# Substitutions in a minibinder against a fungal thioesterase domain

The target is a thioesterase domain-containing protein from Filobasidiaceae, and the binder is a helical protein of 79 residues.

Target sequence: MSANASSNPRPSHSSTDEDSPYTLSLAHHRRSTTVSPIYGFLLRSLIPQHSTTRGTSISHLTLAPEHLNSAGSIHGSVSATIVDWASGNALATMGSGSGASVDMHVTFLNKAKLGEVVEVRGIVDKLGRRMAFTRVEVKRVSDGELVVTAIHTKIVG

Starting binder sequence: SKEMAKLKKLFYAQMKKKGYKTKLQQQAGKEIMEDFEDAAKDPKLEGEALQLLDKIIKDDKLFKKAFKLMMEAIEKDQQ

Predicted complex (target, then binder):
């Protein structure tokens, strides 16, 4: 029987905490930012949150110069990269591999500037036998305004 | 839905037109349609599912990609 160590941190030789959604999110973040240069460069400083649950990945990113376009706001390509990463991270919280993208639709709603913290929420709406239907929301932490919404459909295997 | 039934008919017609006849191709087509049909049962996903399925039917490159990915997943599962 797996021990519930997530609420009471203590030394343990049990493997039960490695399977929590948060632990799976951390592992995916570590691996993805290690093996992928674009994720490493843009998302190394992203911090997965303990509020992550199965199928819902929650992370924070503080915007730095590498994230900004010439107007000083989050670059659209960075937003799309976050969307791609967040879907994979959300799937990882369910024990799923990242699979391959079939379709991604990104809607850009608001600016986010240097030093602002954005909350990245990846949500698996449906994990079918092979297809995953996901969405991503990126909000400014300061006022809760949506920066980006997206839908992202994948085949996972 | 009536829309999903229409797209399902078109999807299988496209498989026939393209000569997707192997057991693996037939299984992949069945699984693609089952996942779309299942997603469409959720009112929040129905529009997205219909739109993407229509796009897959109409774009030869996307059709081929969806089948390639699905067949790879099926083969991996059968090892």
């Amino acid at each position: 029987m797996s021990a519930n160590a997530s609420s009471n941190p203590r030394p343990s030789h049990s493997s039960t905490d490695e399977d929590s959604p948060y632990t799976l999110s951390l592992a995916h973040h570590r691996r993805s930012t290690t093996v992928s240069p674009i994720y490493g460069f843009l998302l190394r400083s992203l911090i997965p949150q303990h509020s992550t649950t199965r199928g819902t990945s929650i992370s924070h990113l503080t915007l730095a110069p590498e994230h900004l376009n010439s107007a000083g706001s989050i670059h659209g390509s960075v937003s799309a990269t976050i969307v791609d990463w967040a879907s994979g991270n959300a799937l990882a919280t369910m024990g799923s591999g990242s699979g391959a993208s079939v379709d991604m639709h990104v809607t850009f709603l608001n600016k986010a500037k240097l030093g602002e913290v954005v909350e990245v929420r990846g949500i698996v709406d449906k994990l079918g036998r092979r297809m995953a239907f996901t969405r991503v929301e990126v909000k400014r932490v300061s006022d809760g305004e949506l920066v980006v919404t997206a839908i992202h459909t994948k085949i996972v295997g | 839905s009536k829309e999903m039934a229409k797209l399902k008919k078109l999807f299988y017609a496209q498989m026939k037109k393209k000569g997707y006849k192997t057991k693996l191709q037939q299984q992949a087509g069945k699984e693609i349609m089952e996942d779309f049909e299942d997603a469409a049962k959720d009112p929040k996903l129905e529009g997205e599912a219909l739109q993407l399925l229509d796009k897959i039917i109409k774009d030869d490159k996307l059709f081929k990609k969806a089948f390639k990915l699905m067949m790879e997943a099926i083969e991996k599962d059968q090892q």

The target site combines strand residues, including Asp103, Met131, Phe133, Ile151, Thr153 and Ile155, with a loop bearing Arg129 and Arg130. Binder helices 2, 3 and 4 lie against it. Throughout, residues numbered up to 79 are the binder's, and higher numbers are the target's.

All structures and binding effects here are inferred by computation, not observed in experiments. Each trial modifies the parent, the best design so far.

## Trial 1: Phe36Met/Leu62Phe/Ile74His

Phe36 in helix 2 packs against target Met131 and Phe133. In helix 4, Leu62 grazes Val102 and Ile74 rests on Arg130. The variant underperforms in silico and is dropped. Phe62 gains packing on Val102 and Lys44 pairs with Asp125, but Met36 loses Phe133 and His74 only brushes Arg130. The lost packing may outweigh the gains.

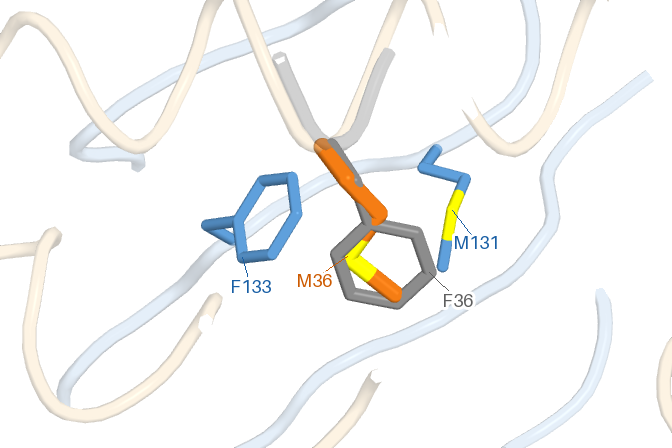
Phe36Met beside target Met131 and Phe133, with the old side chain gray, the new one orange and target residues blue. Throughout, dashed lines are the polar contacts of just the one model drawn; a bond that most other predictions lack is treated as absent in the text.

## Trial 2: Phe36Leu

Phe36, on Met131 and Phe133, now changes alone. Predicted affinity increases, and the variant becomes the parent. Leucine keeps both contacts, and the Lys44 salt bridge to Asp125 appears again. A smaller, branched side chain may fit this hydrophobic patch more comfortably than a ring.

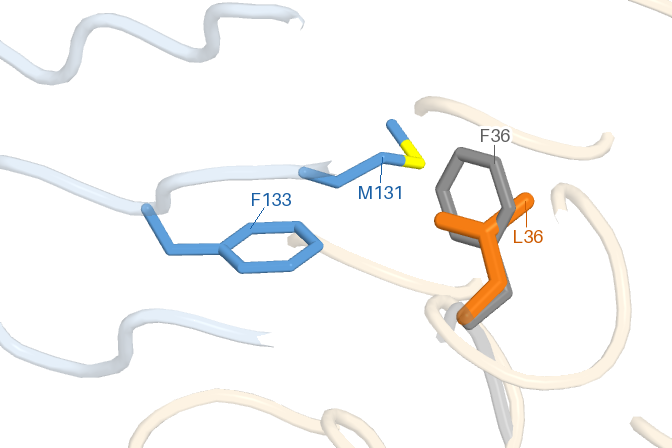
Phe36Leu beside target Met131 and Phe133.

## Trial 3: Leu36Ala/Lys44Met/Glu48Leu

Leu36 covers Met131 and Phe133. In helix 3, Lys44 pairs with Asp125 near the like-charged Arg135, while Glu48 touches Ile151 and hydrogen-bonds to Thr153. Predicted affinity is much lower, so the parent stays. Leu48 packs on Phe133 and Ile151 without the hydrogen bond, Met44 disengages, and Ala36 scarcely reaches Met131. New packing by Ile32 and Leu52 apparently cannot compensate.

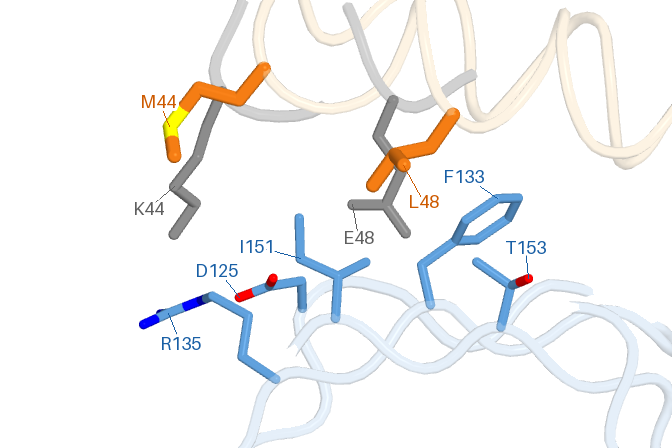
Glu48Leu and Lys44Met with target Asp125, Phe133, Arg135, Ile151 and Thr153.

## Trial 4: Leu62Glu/Lys65Arg

Leu62 grazes Val102, and Lys65 hydrogen-bonds to the backbone of Ser101. Predicted affinity is essentially unchanged, and neither substitution is kept. Arginine donates the same bond and Glu62 remains peripheral, which probably explains the tolerance. A new backbone bond from Ala73 to Arg130 brings no evident benefit.

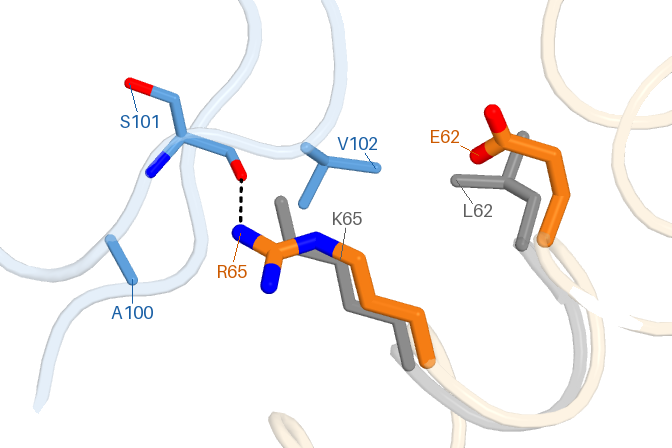
Lys65Arg and Leu62Glu near target Ala100, Ser101 and Val102.

## Trial 5: Glu31Arg/Leu52Asn/Lys76Met

Glu31 forms salt bridges with Arg129 and Arg130, Leu52 packs on Asp103 and Thr153, and Lys76 has no lasting target contact. The variant severely underperforms in silico and is discarded. No reliable binding arrangement emerges, so new contacts cannot be assigned. A positive charge facing two arginines and a polar amide at a packing position are both plausible causes.

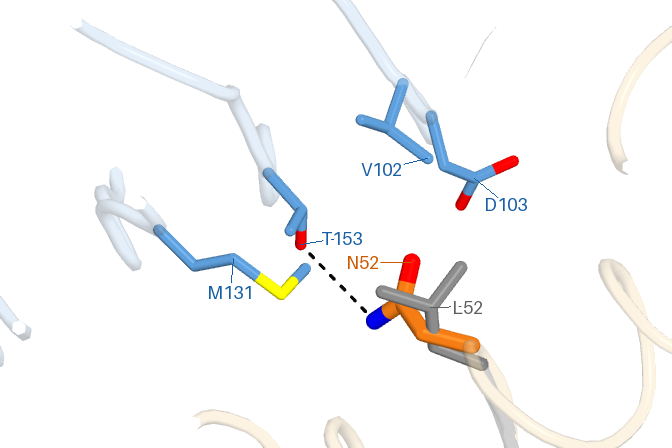
Leu52Asn with target Val102, Asp103, Met131 and Thr153.

## Trial 6: Glu48Trp/Gln51Lys

Glu48 touches Ile151 and hydrogen-bonds to Thr153, whereas Gln51 does not engage the target. The pair is predicted to stabilize the complex and is carried forward. Trp48 spreads over Phe133, Thr134, Arg135 and Ile151 while still bonding to Thr153. Lys44 leaves Asp125 and Arg135, and Leu45 leaves Phe133. Since Lys51 makes no steady contact, the indole's broad face and hydrogen-bond donor are the likelier source of the gain, though neither substitution is tested alone.

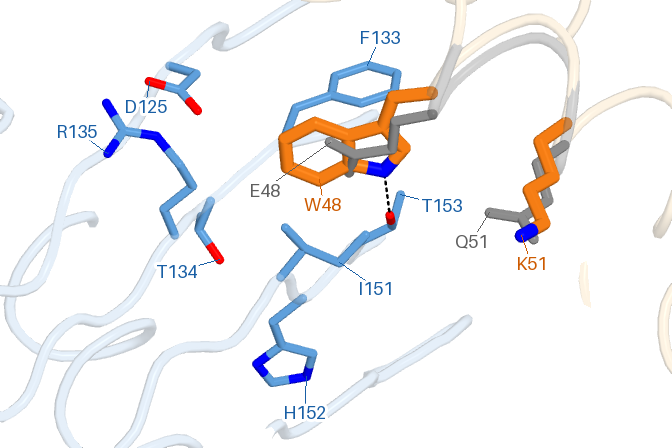
Glu48Trp and Gln51Lys with target residues including Phe133, Thr134, Arg135, Ile151 and Thr153.

## Trial 7: Asp38Val/Leu45His

Asp38 forms a salt bridge with Lys126, and Leu45 packs on Asp125 and Lys126. Predicted affinity decreases sharply, and the parent is retained. Val38 touches Lys126 but cannot pair with its charge. His45 bonds to Asp125 and reaches Phe133, Thr134 and Ile151, while Trp48 loses much of its packing, suggesting that the two rings compete for one surface. Binder Asp42 also approaches the like-charged Asp125.

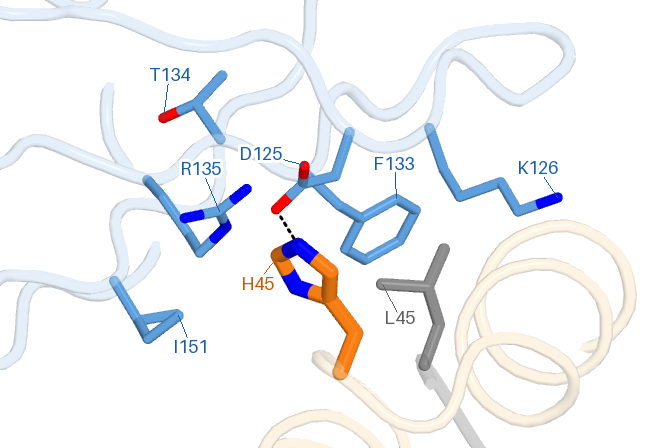
Leu45His with target Asp125, Lys126, Phe133, Thr134, Arg135 and Ile151.

## Trial 8: Glu31Asp/Leu69Met

Glu31 pairs with both loop arginines and packs on Arg129, while Leu69 in helix 4 sits on Ala100 and Ile155. Predicted affinity is lower, and the variant is set aside. The shorter Asp31 keeps the salt bridges but loses the packing. Met69 adds Val102, though its flexible chain may cost more to order, and Lys44 moves near Arg135. Either substitution could be responsible.

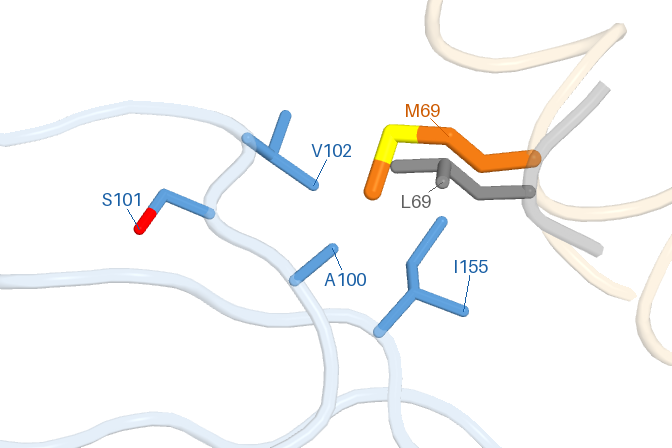
Leu69Met beside target Ala100, Ser101, Val102 and Ile155.

## Trial 9: Asp38Asn/Ala39Pro

In helix 2, Asp38 pairs with Lys126 and Ala39 rests on Phe133. The substitutions are predicted to destabilize the complex greatly and are rejected. Neutral Asn38 hardly meets Lys126. Pro39 still touches Phe133, but proline lacks a backbone NH and may strain the helix, compounding the loss of the salt bridge.

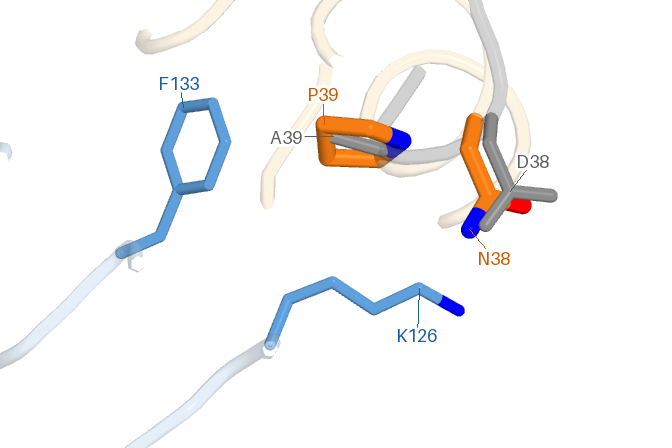
Ala39Pro and Asp38Asn beside target Lys126 and Phe133.

## Trial 10: Lys61Ala

Lys61 in helix 4 has no persistent target contact. Predicted affinity holds level, and the parent stays. Ala61 is equally detached, consistent with a position outside the interface.

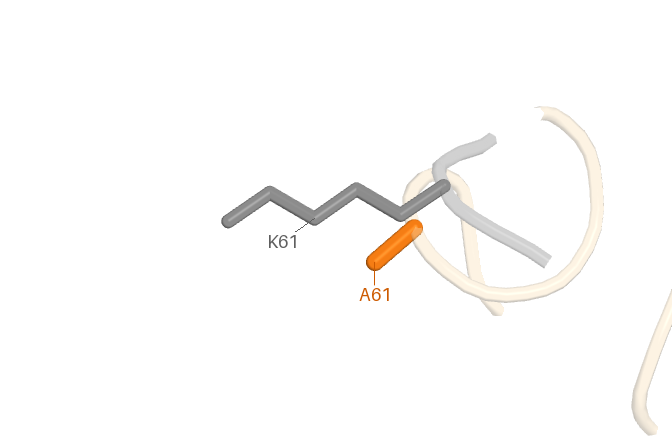
Lys61Ala, with no target residue close enough to draw.

## Trial 11: Leu62Glu/Ile74Leu

Leu62 lies at the edge of Val102, and Ile74 packs on Arg130. The variant matches the parent in silico and is not adopted. Glu62 and Leu74 only skim those partners, while Lys65 shifts its backbone bond from Ser101 to Val102. Close packing at position 74 thus seems dispensable.

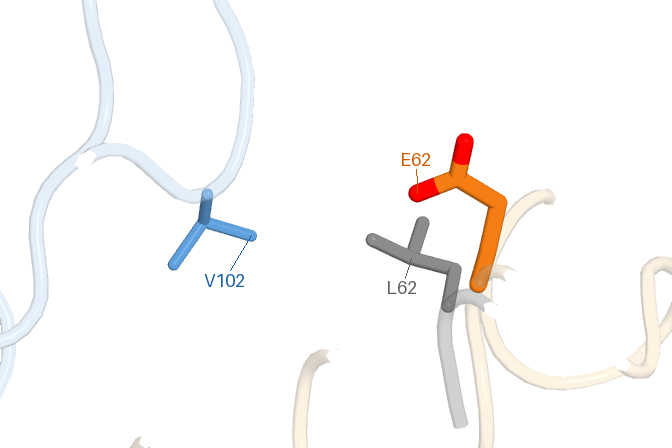
Leu62Glu near target Val102.

## Trial 12: Asp38Phe/Lys55Gln

Asp38 pairs with target Lys126, and Lys55 in helix 3 with target Asp103. Predicted affinity is far lower, leaving the parent in place. Phe38 packs on Lys126 and Gly128, and Gln55 retains only a glancing contact with Asp103. Both salt bridges are gone, and the ring's packing appears a poor replacement.

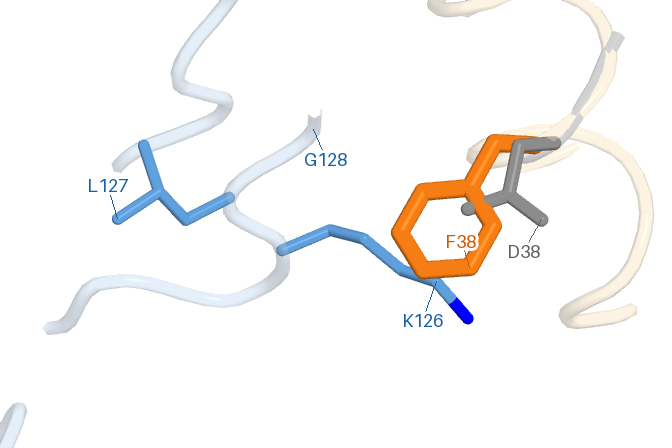
Asp38Phe beside target Lys126, Leu127 and Gly128.

## Trial 13: Lys61Ala/Phe67Met/Met70Phe

In helix 4, Lys61 and Phe67 make no steady target contact, while Met70 packs on Arg130 and Ile155. The variant outperforms the parent in silico and replaces it. Phe70 keeps both contacts and adds Met131, plausibly filling this hydrophobic surface better. Ala61 and Met67 stay off the target. Lys61Ala alone is neutral in trial 10, but an indirect contribution from Met67 cannot be excluded.

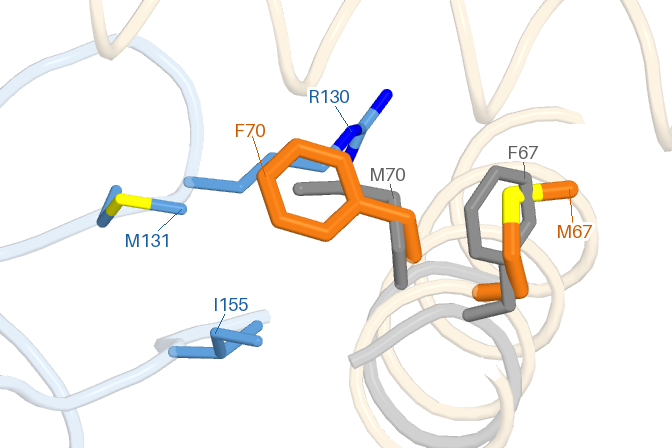
Met70Phe and Phe67Met with target Arg130, Met131 and Ile155.

## Trial 14: Leu69Phe

Leu69 packs on Ala100 and Ile155. Predicted affinity decreases steeply, so leucine is kept. Phe69 touches the same residues, but Ala73, a helical turn away, loses its contact with Gly157. The bulkier ring may prop this part of the helix away from the target.

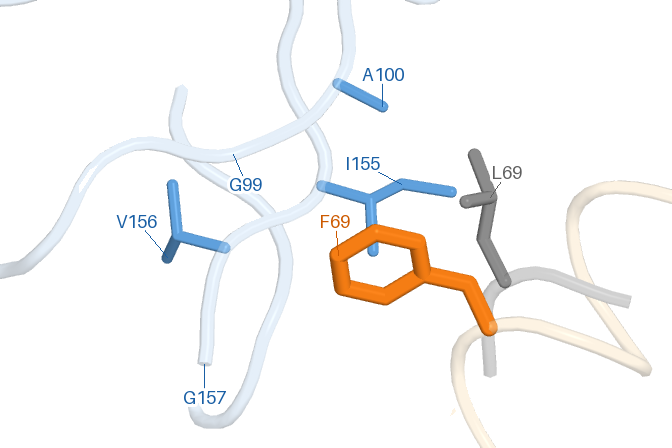
Leu69Phe with target Gly99, Ala100, Ile155, Val156 and Gly157.

## Trial 15: Leu52Ala

Leu52 in helix 3 packs on Thr153. Shortening it is predicted to destabilize the complex substantially, and the parent stands. Ala52 no longer reaches the target and probably leaves a gap, which a new Trp48 contact with Asp125 does not offset.

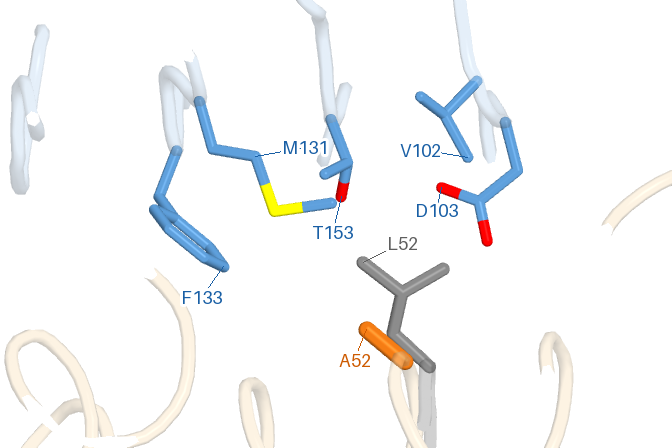
Leu52Ala with target Val102, Asp103, Met131, Phe133 and Thr153.

## Trial 16: Asp35Val/Lys65Gln

Asp35 in helix 2 hydrogen-bonds to the backbone of Arg129, Arg130 and Met131, and Lys65 to that of Ser101. The variant underperforms by a wide margin in silico and is dropped. Val35 packs on Arg130, Met131 and Phe133 but cannot accept hydrogen bonds, and Gln65 disengages. Glu31, Leu36 and Leu69 also lose packing, suggesting that the backbone bonds help seat the binder.

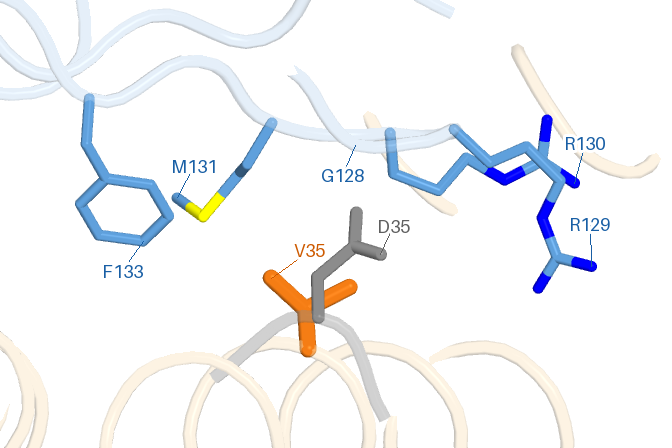
Asp35Val with target Gly128, Arg129, Arg130, Met131 and Phe133.

## Trial 17: Leu45Tyr/Ala66His

Leu45 packs on Asp125 and Lys126, and Ala66 in helix 4 lightly touches Ile155. Predicted affinity is much lower, and neither substitution is retained. Tyr45 bonds to Asp125 but leaves Lys126, and His66 packs on Val102. Meanwhile, Trp48 loses Arg135 and its Thr153 bond, and Leu69 loses Ala100. As in trial 7, added bulk seems to disturb neighboring contacts.

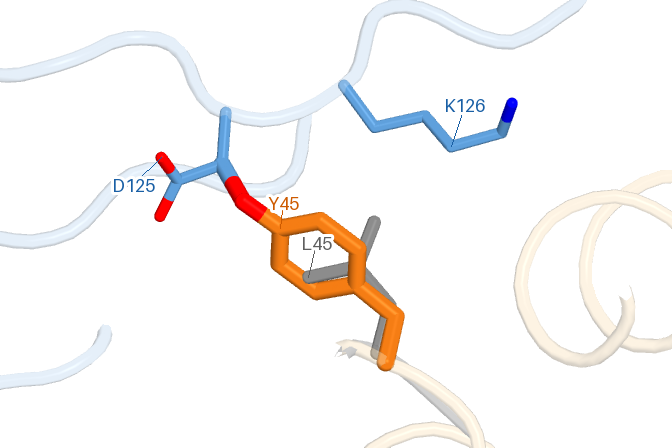
Leu45Tyr beside target Asp125 and Lys126.

## The final design

The best design comes from trial 13 and carries Phe36Leu/Glu48Trp/Gln51Lys/Lys61Ala/Phe67Met/Met70Phe. Its predicted affinity is far higher than the starting binder's, and its interface is modelled with confidence.

Final binder sequence: SKEMAKLKKLFYAQMKKKGYKTKLQQQAGKEIMEDLEDAAKDPKLEGWALKLLDKIIKDDALFKKAMKLFMEAIEKDQQ

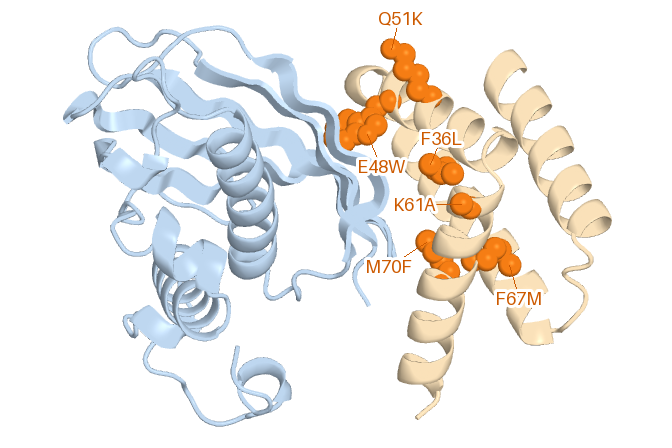
The final complex, with the target pale blue, the binder pale orange and side chains that differ from the start shown as orange spheres.

## What this target wants from a binder

The predictions favor hydrophobic side chains sized to each patch. Large aromatics suit binder position 48, over Phe133 and Ile151, and position 70, against Arg130, Met131 and Ile155. Leucine suits position 36 on Met131, position 52 on Thr153 and position 69 on Ala100 and Ile155. These three preferences rest on single substitutions, whereas the others are inferred from combinations.

Around this packing, the predictions favor complementary polar groups: Asp35 for the backbone of target residues 129 to 131, Glu31 and Asp77 for the loop arginines, Asp38 for Lys126, Lys55 for Asp103, and lysine or arginine at 65 for the Ser101 backbone. Positions 61, 62 and 74 appear more forgiving.

They disfavor shrinking Leu52, enlarging Leu69 to phenylalanine and, less certainly, placing rings at 45 or proline at 39. Designs that reverse the charge at 31 or neutralize Asp35 or Asp38 also fare poorly in silico, even where new packing appears.